The target is a carrier domain-containing protein from Nocardiaceae.

Target sequence: MSNDRGVIAETITSILSQRPTGAALLMPGAKLSAELGFSSLEFAELSAQLEDVFGHDPYSAGQFPDTVDGIAEYYEQVSAPGASR

Starting minibinder sequence: SIEIYRIYIPADIGGNPLPPESDKRETERRLNRRKGSPNVRISLSLREEDGEPFYLIEIRRRRRRHQ

Predicted complex (target, then binder):
Amino acid sequence: MSNDRGVIAETITSILSQRPTGAALLMPGAKLSAELGFSSLEFAELSAQLEDVFGHDPYSAGQFPDTVDGIAEYYEQVSAPGASR
Amino acid sequence: SIEIYRIYIPADIGGNPLPPESDKRETERRLNRRKGSPNVRISLSLREEDGEPFYLIEIRRRRRRHQ
């Protein structure tokens, strides 16, 4: 059983682990751009992976959430009841 | 039919210089490897509009034909 925040955090951690400096611990509330220094290519990778998991991504919708909670709130706000469909 | 999902990411996030073409190619390769599905193809291209550079990610998905 997974939740949106867990899946989102795992995706971000996977991208961080691809860095030459190795994986960093994703602290609660960490900001992707300001604190973790995500590059444009890392955001591109995140966007594509989120789309694969959830069927859409916040960055194509013109929103740029910068935290795990911000991404999760995007999906909660725009989600249709997926369990009933 | 083929469905195309498009993602637009500003290429100069944080005011940094554009990443090298080799980094873009590595990212594209990794995205395609991670999908692992023959029905999905991802392309990553650098584009400009009004002097603003953007990465365009196109995710092409093949669906069963409606016939």
């Amino acid at each position: 059983m997974s939740n949106d925040r867990g899946v989102i955090a795992e995706t971000i951690t996977s991208i961080l682990s691809q860095r030459p400096t190795g994986a960093a611990l994703l602290m609660p509330g960490a900001k992707l751009s300001a604190e973790l220094g995500f590059s444009s290519l890392e955001f591109a990778e995140l966007s594509a992976q989120l789309e694969d998991v959830f069927g859409h991504d916040p960055y194509s919708a013109g929103q740029f959430p910068d935290t795990v909670d911000g991404i999760a709130e995007y999906y909660e706000q725009v989600s249709a009841p997926g369990a009933s469909r | 039919s083929i469905e195309i999902y498009r993602i637009y990411i500003p290429a100069d996030i944080g005011g940094n210089p554009l990443p090298p073409e080799s980094d873009k190619r590595e990212t594209e390769r990794r995205l395609n490897r991670r999908k692992g599905s023959p029905n999905v193809r991802i392309s990553l291209s650098l584009r400009e509009e009004d002097g603003e550079p953007f990465y365009l990610i196109e995710i092409r998905r093949r669906r069963r034909r409606h016939q």

Every structure and binding outcome here is a prediction, with no measured affinity behind it.

The first design combined Ile7Arg and Leu31Ile in the binder, and computed binding went down sharply. Ile7, on the first strand, had packed against the target's Ser47 and Asp57, whereas the arginine lay against Tyr59 and Ser60. In the binder's helix, Ile31 still touched the target's Glu45 but no longer reached Ala48 as leucine had. Binder Tyr5 also lost its packing and hydrogen bonds with target Asp57. Either mutation could have been responsible, and both were dropped.

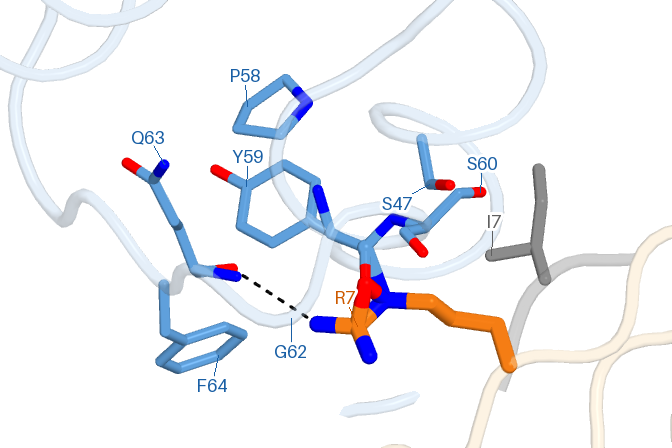
Ile7Arg near the target's Ser47, Tyr59 and Ser60, with the old side chain in gray, the new one in orange and target residues in blue. These views use one predicted model apiece and draw its polar contacts as dashes; the text counts only contacts that most of the models share.

With Asp23Leu alone, computed binding again fell far below that of the starting design. The aspartate, in the binder's helix, had only grazed the target's Leu41, and the leucine packed against it. That looked like a sensible hydrophobic pairing, but the binder shifted on the target and its Tyr5 came away from Asp57. The local gain apparently did not make up for the change in pose.

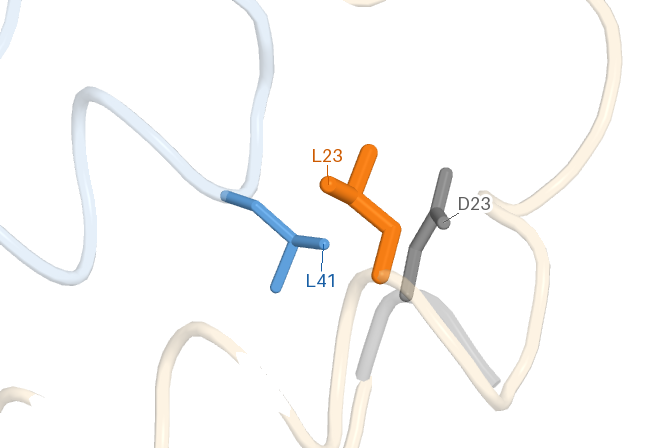
Asp23Leu beside the target's Leu41.

Ile9Met together with Arg30Tyr also brought computed binding down steeply. Binder Ile9 had sat among the target's Ser40, Phe43, Ala44 and Tyr59, while Arg30 had packed against Gln18 and formed a salt bridge with Glu45. Methionine is more flexible than isoleucine, and tyrosine cannot supply arginine's charge, so either might have been costly. The complex could not be modelled with confidence, which left the new contacts unknown.

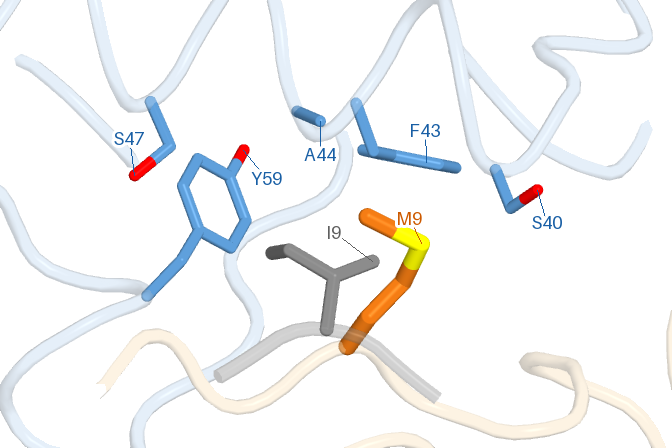
Ile9Met with the target's Ser40, Phe43, Ala44, Ser47 and Tyr59.

Next came Asn16Arg, and computed binding went up. The asparagine, in a binder loop, had made no lasting contact with the target. Arginine reached across to pack on the target's Gly37 and hydrogen bond to Ser33 and the backbone of Phe38, while nearby binder Ile13 picked up target Phe64. A long side chain tipped with hydrogen bond donors probably suited the oxygen atoms available along this stretch. This became the best design so far, and Arg16 was carried forward.

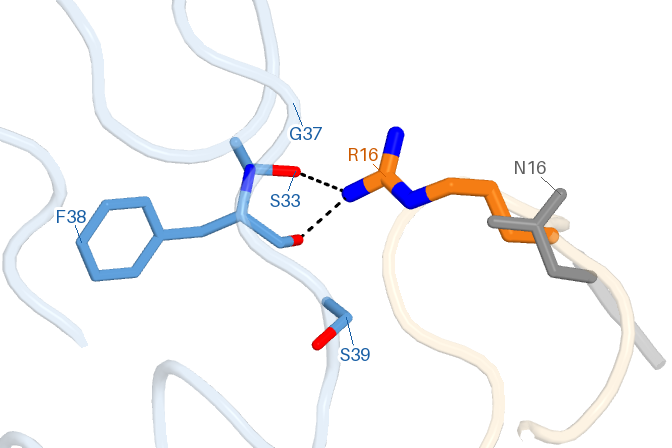
Asn16Arg with the target's Ser33, Gly37, Phe38 and Ser39.

Pairing Asp23Trp with Tyr55Met sent computed binding down relative to the Arg16 design. For all its size, the tryptophan made no more than glancing contact with the target's Leu41. Tyr55, on the binder's third strand, had covered both Ser40 and Leu41 of the target, and methionine kept only Ser40. The pose moved as well, with binder Tyr5 giving up its hydrogen bonds to target Asp57 for one to Glu51. The effects of the two mutations could not be separated, and neither was kept.

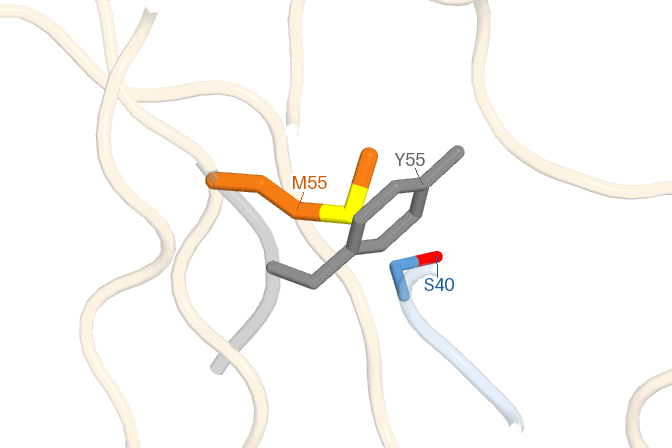
Tyr55Met near the target's Ser40, with the old binder laid onto the new pose.

Computed binding dropped heavily with Glu48Thr, on the binder's second strand. Neither side chain had a stable contact with the target, so the site itself offered no explanation. Elsewhere, binder Tyr5 lost its packing on the target's His56 and Asp57 and its hydrogen bond to the Asp57 backbone, suggesting an indirect effect on how the sheet sat.

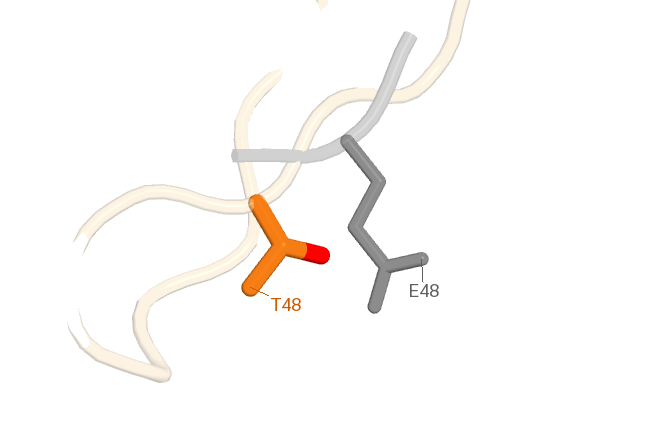
Glu48Thr, with the old binder laid onto the new pose and no target residue close enough to be drawn.

Ile57Val left computed binding about where it was. Both side chains packed against the target's Ala44 from the binder's third strand, so isoleucine's extra carbon seemed to add little. The best design so far stayed the same and retained Ile57.

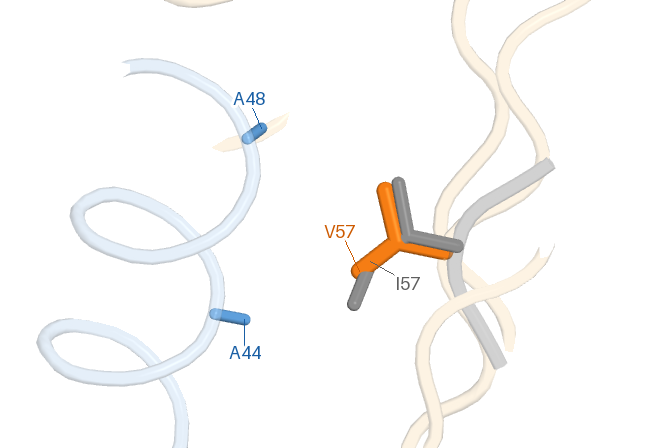
Ile57Val facing the target's Ala44 and Ala48.

When Lys24Phe and Arg30Lys were made together in the binder's helix, computed binding went down. Phenylalanine packed on the target's Leu41, as lysine had. Lys30 preserved the salt bridge to target Glu45 and hydrogen bonded to Gln18, where arginine had packed. Binder Pro10 traded its contact with target Phe64 for a backbone hydrogen bond to Ser40. These modest rearrangements did not clearly account for the decline, and the pair was discarded.

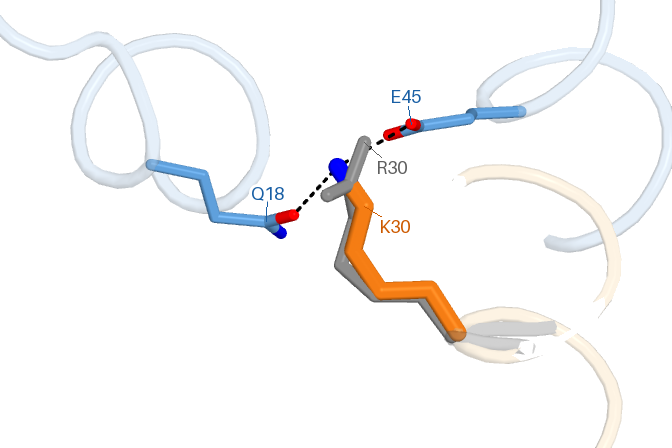
Arg30Lys with the target's Gln18 and Glu45.

Lys35Leu made no real difference to computed binding. The lysine, toward the end of the binder's helix, had packed against the target's Asp52 and formed a salt bridge with it. Leucine gave up the charge pairing but spread over Ala48, Gln49 and Asp52, and the broader packing may have compensated. Lys35 stayed in the best design so far.

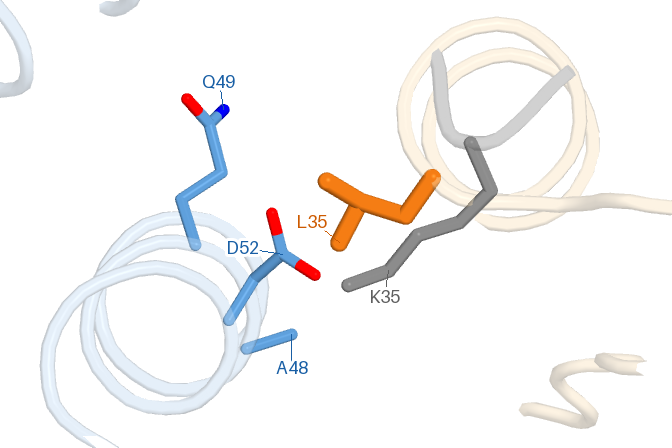
Lys35Leu against the target's Ala48, Gln49 and Asp52.

The following design carried Asp23Glu and Lys24Arg, and computed binding rose. Both mutations preserved charge while lengthening a side chain in the binder's helix. Glu23 packed on the target's Leu41, which aspartate had scarcely reached, and Arg24 maintained the contact that lysine had made there. Binder Leu44 also came against Leu41, although Pro10 lost target Phe64. A plausible reading was that the longer side chains helped enclose the leucine while leaving their charged ends in solvent, but neither could be credited alone. Both joined Arg16 in the new best design so far.

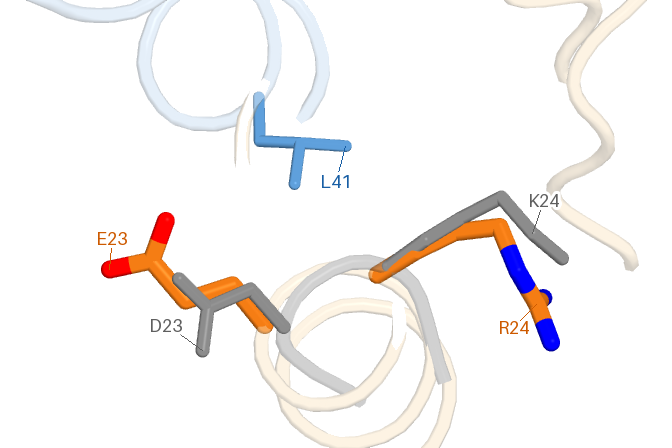
Asp23Glu and Lys24Arg around the target's Leu41.

Changing those same positions again, with Glu23Lys and Arg24Ala, lowered computed binding. Lys23 only brushed the target's Pro20 and Leu41, and Ala24 still touched Leu41 but had much less surface to offer. Thinner cover over that leucine could have explained the result, as could the altered charges on the helix. Glu23 and Arg24 were retained.

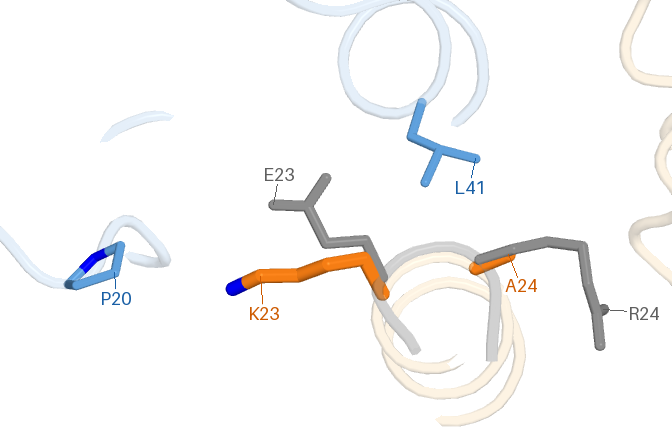
Glu23Lys and Arg24Ala near the target's Pro20 and Leu41.

Computed binding held roughly steady with Leu44Ile. From the binder's second strand, leucine had packed on the target's Leu41, and isoleucine, which branches closer to the backbone, hardly reached it. Binder Glu23 meanwhile gained a hydrogen bond to target Ser39. Either that offset the loss or the contact from position 44 was a minor one, and the mutation was not adopted.

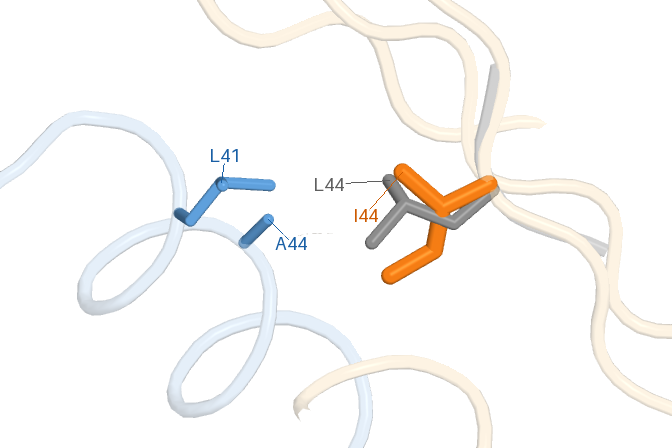
Leu44Ile near the target's Leu41 and Ala44.

Tyr55Val took computed binding down. Valine still met the target's Leu41 but lost Ser40, the reverse of what methionine had done. Farther away, binder Ile7 lost contact with target Asp57, and binder Leu31 with Ala48. Because this mutation was made alone, it gave more direct evidence that the tyrosine mattered, probably because its ring could span Ser40 and Leu41 at once.

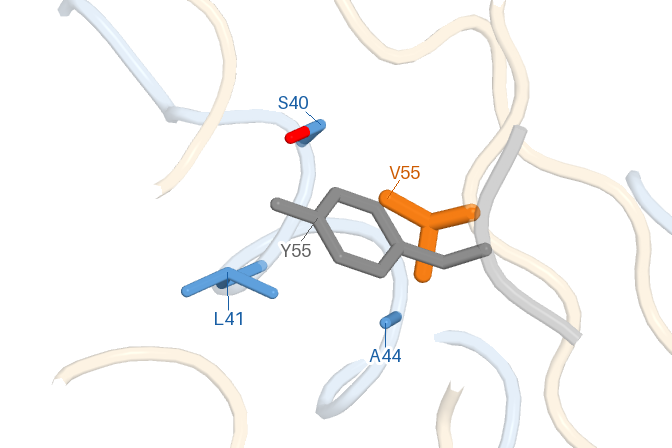
Tyr55Val with the target's Ser40, Leu41 and Ala44.

Leu44Pro combined with Tyr55Trp produced a large fall in computed binding. Neither new residue kept a steady hold on the target, so the packing these positions had supplied at Ser40 and Leu41 was gone. The binder shifted, and its Tyr5 again lost its hydrogen bonds to target Asp57. Proline lacks the backbone NH used in strand pairing and may have distorted the sheet, while tryptophan may have been too bulky for the tyrosine's place. Both were dropped.

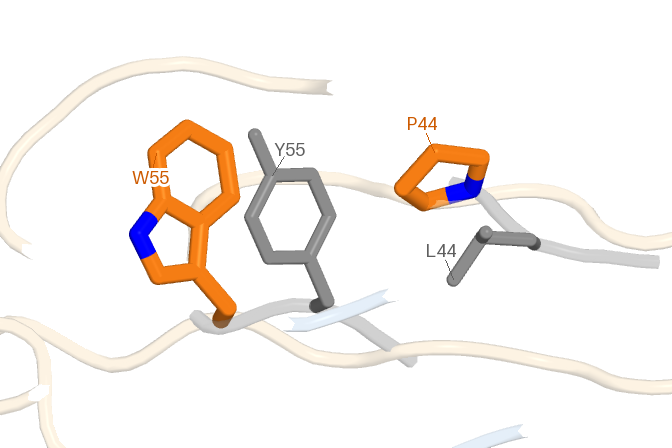
Leu44Pro and Tyr55Trp, with the old binder laid onto the new pose and no target residue near enough to be drawn.

After Thr27Val, computed binding was essentially unchanged. The two residues have nearly the same shape, and each packed from the binder's helix against the target's Glu45, so the hydroxyl appeared dispensable. Threonine remained in the best design so far.

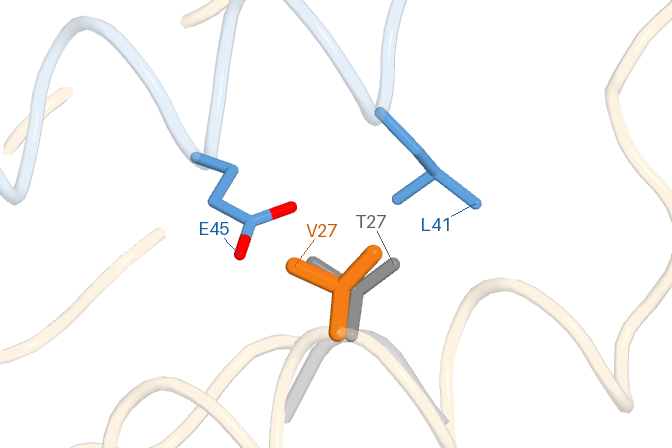
Thr27Val beside the target's Leu41 and Glu45.

Tyr8Arg moved computed binding neither up nor down to any clear degree. On the binder's first strand, tyrosine had merely skimmed the target's Ser60, and arginine did the same with Tyr59 and Ser60. The position seemed too peripheral for the swap to matter, and Tyr8 was kept.

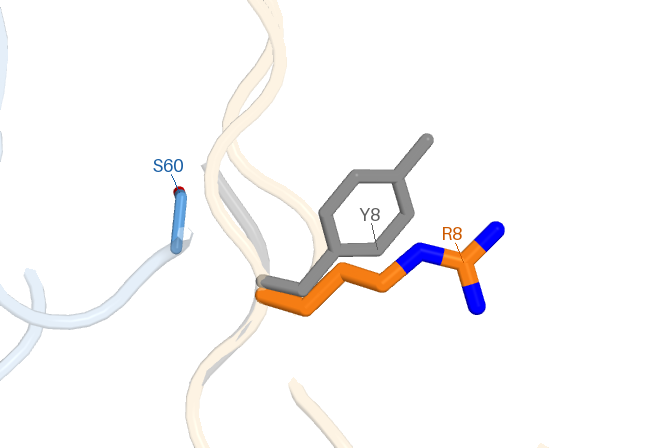
Tyr8Arg near the target's Ser60.

The best design overall therefore carried Asn16Arg, Asp23Glu and Lys24Arg. Its computed binding was higher than that of the starting design, and its interface was predicted with confidence.

Final sequence: SIEIYRIYIPADIGGRPLPPESERRETERRLNRRKGSPNVRISLSLREEDGEPFYLIEIRRRRRRHQ

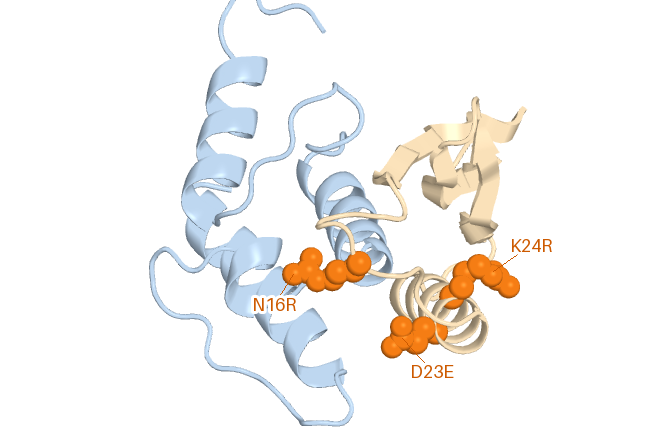
The whole final complex, with the target in pale blue, the binder in pale orange and the side chains that differ from the start as orange spheres.

For this target, the predictions favored a binder whose first strand and adjoining loop laid the hydrophobic Ile7, Ile9 and Ile13 across the target's Phe43, Ala44, Ser47, Tyr59 and Phe64. Binder Tyr5 hydrogen bonded to target Asp57, a contact that was weakened or lost in several designs whose computed binding fell. Arginine at binder position 16 extended the interface to the target's Ser33 and Gly37. Around target Leu41, the preferred arrangement was a tyrosine at binder position 55, which also covered Ser40, together with the long, charged Glu23 and Arg24.

The binder's Arg30, Lys35 and Arg61 paired with the target's acidic Glu45, Asp52 and Glu51, although leucine served about as well at 35. Similar aliphatic side chains were tolerated at binder positions 27, 44 and 57. The predictions argued against leucine at 23, shrinking Tyr55 and replacing the binder's Glu48 with threonine. With less certainty, since these came only in paired mutations, they also disfavored arginine at 7, methionine at 9, aromatic residues at 23, 24 or 30, and proline in the second strand.